Side-chain substitutions in a nanobody against a helix-turn-helix regulator

How does a binder grip a surface where glutamates and arginines crowd around a small nonpolar loop? Covering charged groups costs them their water, and a side chain that complements one charge may repel its neighbor. That was the problem at this site on a helix-turn-helix transcriptional regulator from Bacillaceae.

Target sequence: MKKDKTLYAGEAIRRLREAQGMIQEELAHYSKLDRSFISDLERNVKTPSLSTIFKLAKGLKMEPEEVVKEIKKDNPDFDSNFEKEKDRSP

Starting nanobody (VHH): EVQLVESGGGLVQPGGSLRLSCAASGFTFSSYTMHWVRQAPGKGLEWIGRIDPGGKTKYAPSLKSLVTISRDNSKNTLYLQMNSLRAEDTATYYCVRAGRRGSKDNPDHWGQGTTVTVSS

The predicted pose of the binder on its target:
């Protein structure tokens, strides 16, 4: 777990999906996740749970630890202590 | 401008066959993975399958025996062949170009759709 209130998983998930030529609907099909949820994850609106990482890995035909490894590349200084995001857009 | 225009939809009898086309322009068609997705009335989006630049296909398992995706890179055209059509295949069918890795300027791009109605 990295810093403040958000693990930045979205870019990693998008990179892994796009590297395989998948659209979000295909990943949704194989991961048994809603396409809108995948969109939220990729945009960093939501943070994946461990269970979600296992589902994504299944959809991507990867081991869960490989997905986590890719996420880790975008979170080099992640601390276990962080605060919740309070940003509110009009 | 990226454009995807589906055609070939219409009314078909149960047990019949139909071939949909998707005319692509505004990008290098031969270098993109292309997908078909459908949406039945009142239902969510259902992924049908894809074809990569080299012609390798992948299908949703439930549709694998009923559909064939092909492409003609010289005509910038994607095809969906559907056989043994049933009422539940009634849907709007969309051609989708997969986004490319690491580029926010190249998201998934959707056509307008073509409607297939399977009815007696």

All structures and effects on binding here are computed estimates, not measurements. Numbering runs sequentially along each chain, without an antibody scheme, and residues belong to the binder unless labeled as the target's.

In the starting model, H35 hydrogen-bonded to the backbone of target G21 and lay against target M22, I23 and E26. R50 bonded to the backbone of target Q20 and formed a salt bridge with target E26. Framework W47 covered target I23 and the helix after it, while CDR3 reached the preceding helix. Each round was compared with the incumbent, the best design up to that point.

1. With A98Q and R101K, predicted engagement with the target was severely impaired, and the starting design stayed. A98 had grazed target G21, M22 and I23, and R101 had rested on target A19. The variant had no reliable pose. Glutamine may have been too large beside the loop, but the two effects could not be separated.

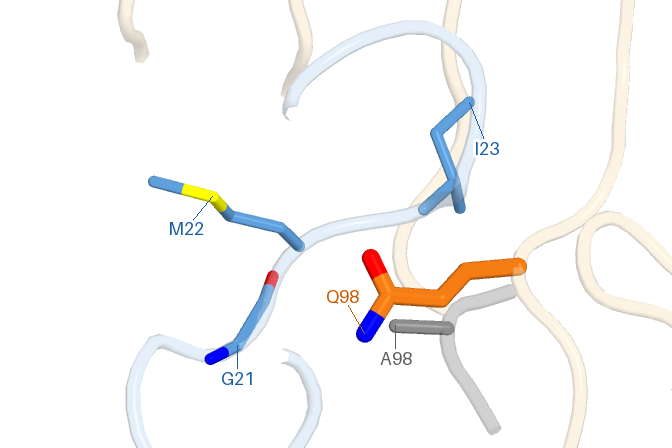
A98Q beside target G21, M22 and I23, with the old side chain gray, the new one orange and target residues blue. In every panel, a dashed line is a polar contact in that particular model; only those that persist from model to model count as bonds in the text.

2. With R101P and N106S, predicted binding improved. P101 lay against target E18 as well as A19, and S106 hydrogen-bonded to target R14, where asparagine had made no lasting contact. D108 also gained a bond to the backbone of target Q24. Proline may have steadied CDR3 while serine supplied a short polar link. Both substitutions were carried forward.

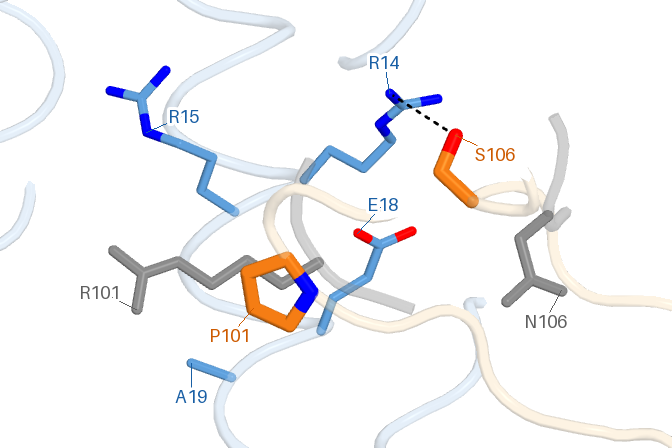
R101P and N106S with target R14, R15, E18 and A19.

3. Given G99D and P101A, the binder was expected to bind far worse, and the incumbent stood. G99 had skimmed target E18, and P101 had covered target E18 and A19. The variant could not be placed with confidence. Aspartate near a glutamate suggests repulsion, although losing the proline ring may also have mattered.

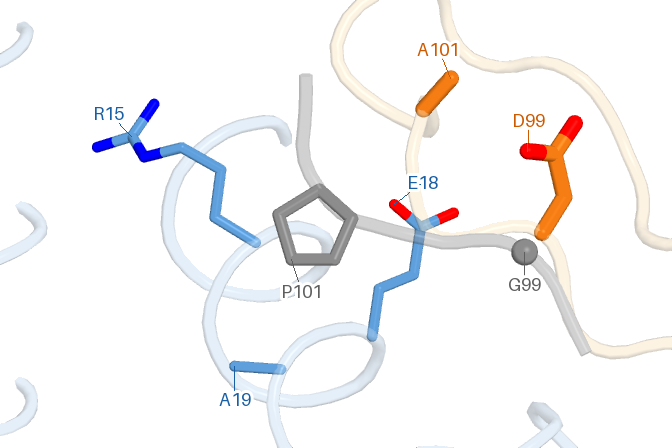
G99D and P101A laid onto the earlier design's pose, near target R15, E18 and A19.

4. For G99S and D108N, the prediction was weaker binding than the incumbent's. S99 gained a hydrogen bond to target E18. N108 still touched target I23 but lost the salt bridge to target R17 and the backbone bond to target Q24, and V37 left target E25. Those losses apparently outweighed both the new bond and the removal of a negative charge near target E18 and E25.

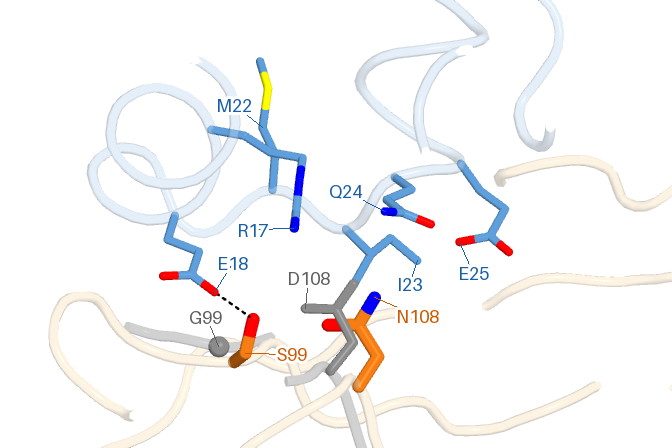
G99S and D108N with target R17, E18, I23, Q24 and E25.

5. When the binder took on R100L and S106T, its modelled engagement was impaired. Leucine, like arginine, only brushed target E18. Threonine kept a hydroxyl but lost serine's hydrogen bond to target R14, perhaps because its extra methyl favored another orientation. Contacts of H35 with target E26 and A98 with target G21 also disappeared, and neither substitution was kept.

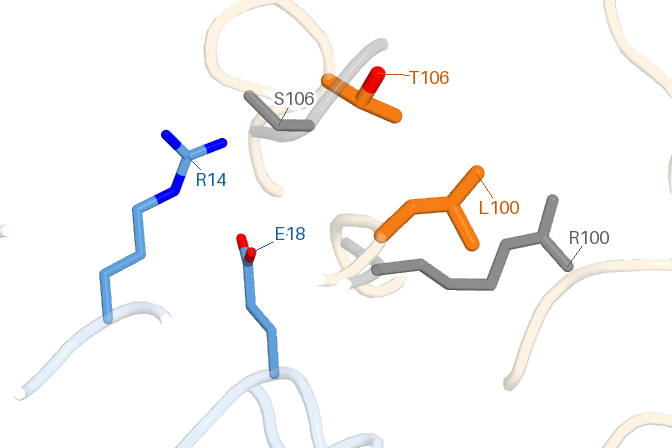
R100L and S106T near target R14 and E18.

6. With H35S and G99R, computed binding worsened sharply. No dependable pose emerged, so the cause was uncertain. Serine was probably too short to reproduce histidine's bond to target G21 and its packing along the loop. Arginine might have paired with target E18, but it also added considerable bulk where there had been no side chain.

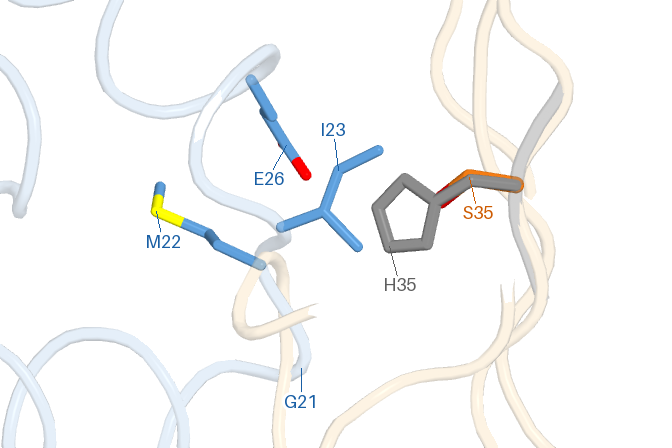
H35S overlaid on the earlier design's pose, with target G21, M22, I23 and E26.

7. Given H35K and R100I, the nanobody was predicted to bind much worse, and its position on the target was unresolved. R100 had hardly met target E18, whereas H35 had touched four target residues, making H35K the likelier cause. Lysine can donate hydrogen bonds and complement nearby glutamates, but it lacks histidine's flat packing surface.

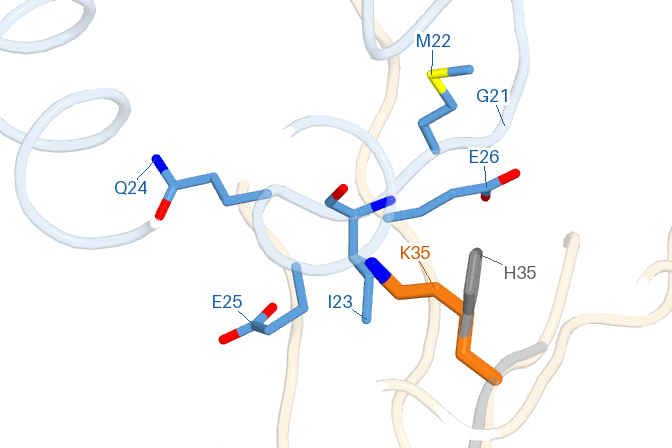
H35K placed on the earlier design's pose, beside target G21 through E26.

8. For G99S and S106G, predicted binding was about unchanged, and the incumbent stayed. S99 lay against target E18, and G106 bonded to target R14 through its backbone. A98 lost its contact with target G21, while D108 was no longer close to the like charge of target E18. Serine's apparent tolerance at 99 pointed to D108N as the main liability in round 4.

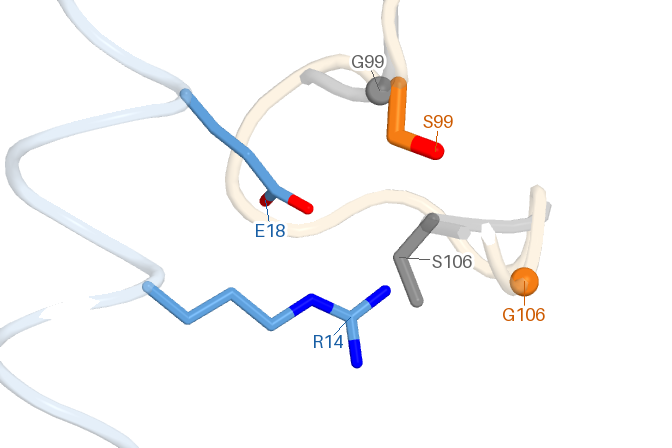
G99S and S106G with target R14 and E18.

9. With A98V and R100H, engagement was expected to suffer, and the pair was dropped. A98 had sat against target G21, while R100 had only grazed target E18. The new contacts could not be assigned reliably. As in round 1, a larger residue at 98 accompanied a loss, suggesting little room against the target loop.

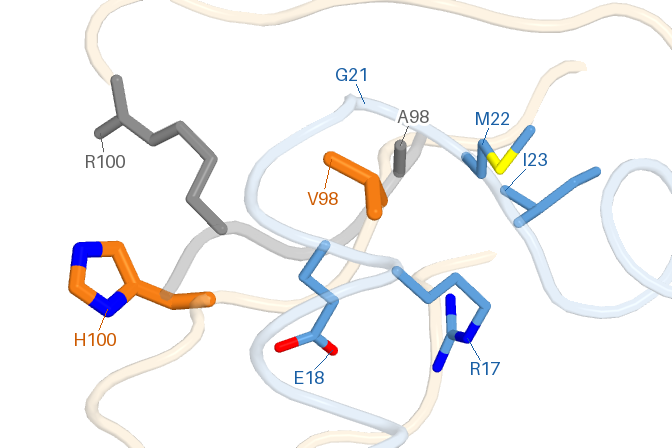
A98V and R100H near target R17, E18, G21, M22 and I23.

10. With H35I and R50N, modelled binding fell steeply, leaving no credible pose. The original residues had bonded to the backbones of target G21 and Q20, and both had touched target E26. Isoleucine's side chain cannot hydrogen-bond, and asparagine lacks arginine's reach and charge, so either substitution could have undermined this patch.

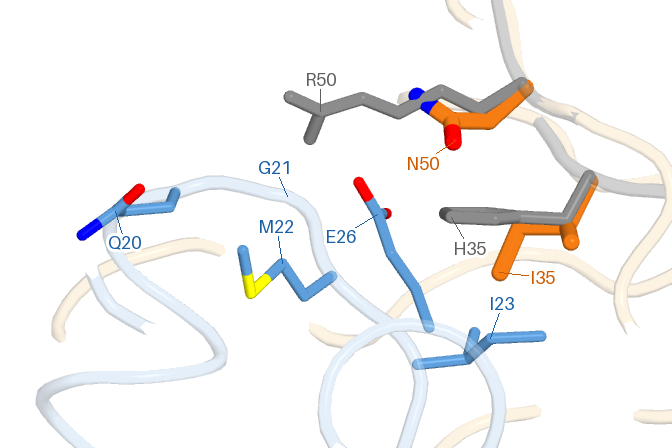
H35I and R50N laid onto the earlier design's pose, with target Q20, G21, M22, I23 and E26.

11. Given V96Y and P101V, the binder was expected to bind far more weakly. V96 had made a nonpolar contact with target I23, and P101 had rested on target E18 and A19. Without a trustworthy pose, crowding by tyrosine and loss of proline's backbone restraint both remained plausible explanations.

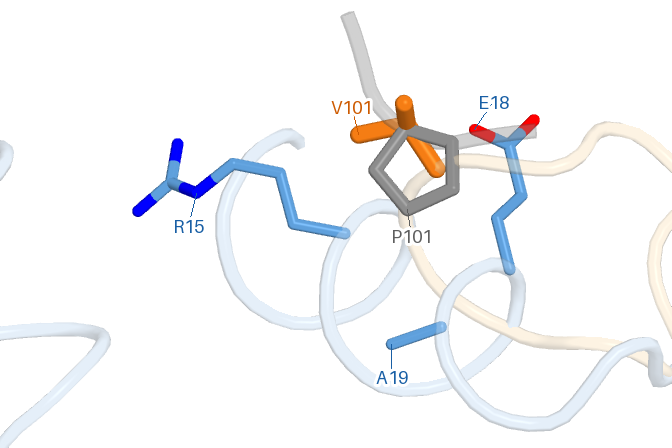
P101V overlaid on the earlier design's pose, beside target R15, E18 and A19.

12. For P101N and P107G, the prediction was improved binding, and this variant became the incumbent. N101 touched target R15 instead of target E18 and A19. P107 had made no steady contact, but the G107 backbone hydrogen-bonded to target E18, as did S106. Glycine offers flexibility and a backbone NH that proline lacks, which plausibly suited the glutamate, although P107G was not tested alone.

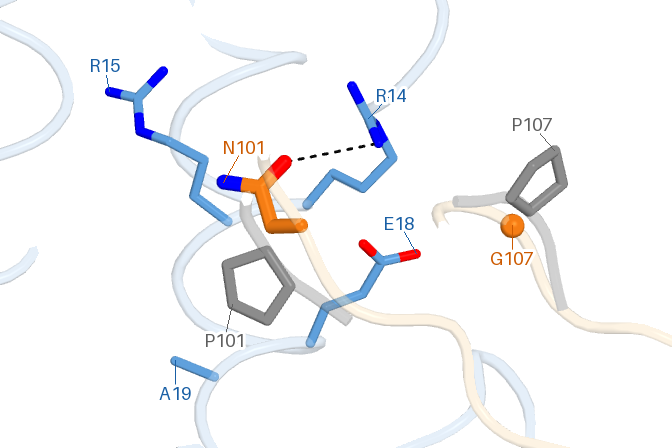
P101N and P107G with target R14, R15, E18 and A19.

13. When the binder took on R50Y and S106Y, predicted engagement was greatly impaired, and no convincing pose remained. Tyrosine could not replace the charge that R50 had offered target E26. At 106, a large ring may not have fitted where serine had bonded to both target R14 and E18.

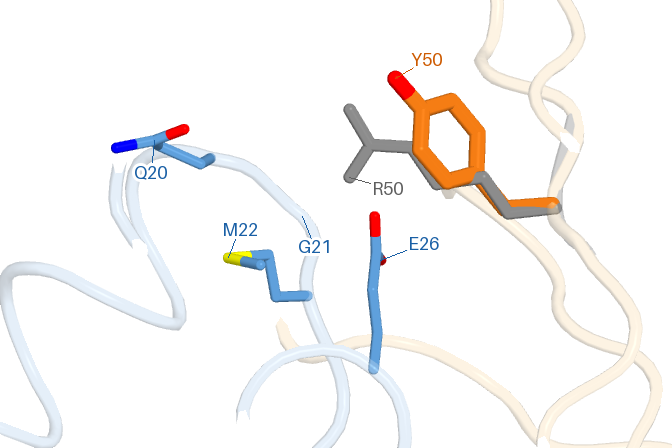
R50Y placed on the earlier design's pose, near target Q20, G21, M22 and E26.

14. With R100Q and N101P, computed binding improved, and both were kept. Proline gave up the contact with target R15 and regained target E18 and A19, now with G107 in place. Glutamine, like arginine, scarcely touched target E18, so contacts did not explain any contribution from it. The result suggested that the gain in round 12 had not required asparagine.

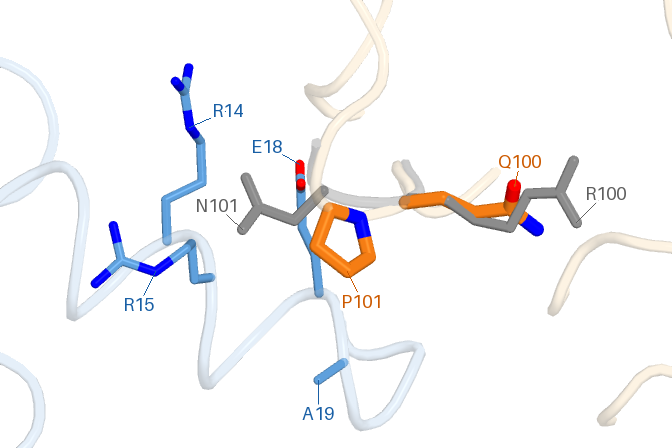
R100Q and N101P beside target R14, R15, E18 and A19.

15. Given H35Y and R50Q, the nanobody was predicted to bind far worse and could not be positioned reliably. Both replacements can hydrogen-bond, yet that was apparently insufficient. Tyrosine may have been too long for histidine's place by target G21, and neutral glutamine could not form the salt bridge to target E26.

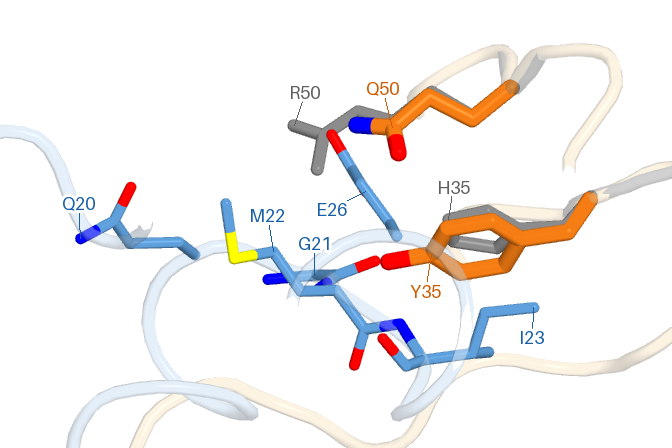
H35Y and R50Q laid onto the earlier design's pose, with target Q20, G21, M22, I23 and E26.

16. For R97F and S106I, the prediction was much weaker binding than the incumbent's, with no dependable pose. R97 had only brushed target I23, and S106 by then touched target R14 and E18 only lightly. Such slight contacts did not explain so large a loss. Two hydrophobic replacements may instead have altered the shape of CDR3.

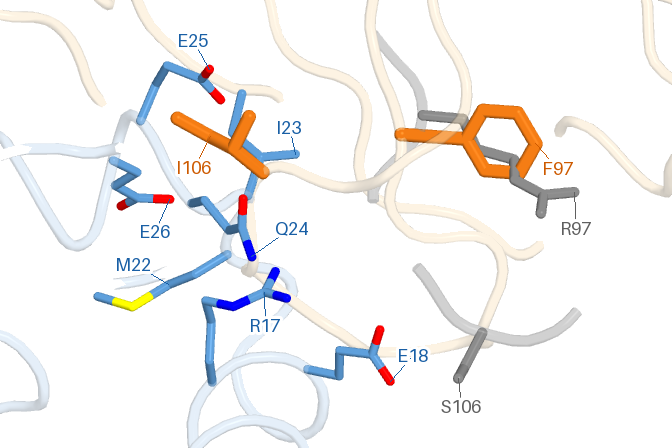
R97F and S106I overlaid on the earlier design's pose, near target R17, E18 and M22 through E26.

17. With Q100R and S106P, modelled engagement was impaired, and the incumbent stayed. Position 100 remained at the fringe of target E18, and P106 hardly reached target R14. Neighboring G107 lost its backbone bond to target E18, possibly because proline constrained the loop. The return of arginine could also have contributed.

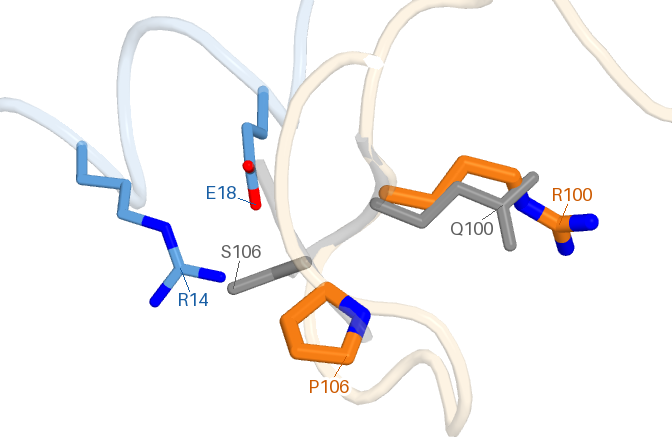
Q100R and S106P with target R14 and E18.

The best design came from round 14. It carried R100Q, R101P, N106S and P107G, had a confidently modelled interface, and was predicted to bind far better than the start.

Final sequence: EVQLVESGGGLVQPGGSLRLSCAASGFTFSSYTMHWVRQAPGKGLEWIGRIDPGGKTKYAPSLKSLVTISRDNSKNTLYLQMNSLRAEDTATYYCVRAGQPGSKDSGDHWGQGTTVTVSS

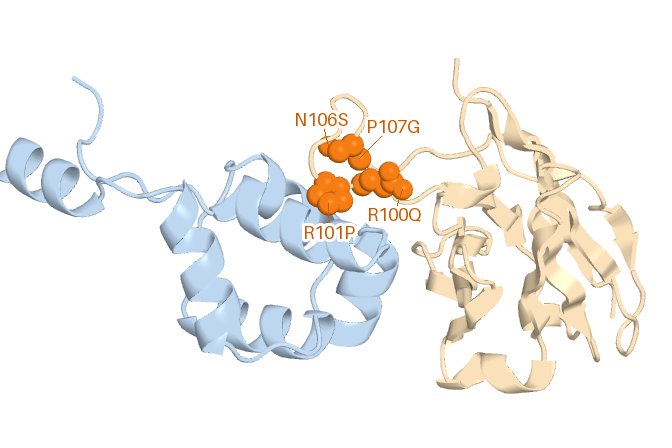
The final complex, with the target pale blue, the binder pale orange and side chains that differ from the start as orange spheres.

The predictions favored a binder that surrounded target I23 with W47, V96, H35 and D108 while satisfying the polar groups nearby. That meant histidine at 35 for the backbone of target G21, arginine at 50 for target Q20 and E26, and aspartate at 108 for target R17 and Q24. Framework V37, L45, W47 and W110 covered target E25, and K58 paired with target E26, although none of these five was varied.

Along the helix bearing target E18, the predictions favored proline at 101, a small residue such as serine at 106, and glycine at 107 with its backbone free to bond. Position 100 made little direct contact. Because substitutions came in pairs, the things to avoid remained inferences: extra bulk at 96 or 98, charge at 99, branched, bulky or proline residues at 106, and any replacement of H35, R50 or D108.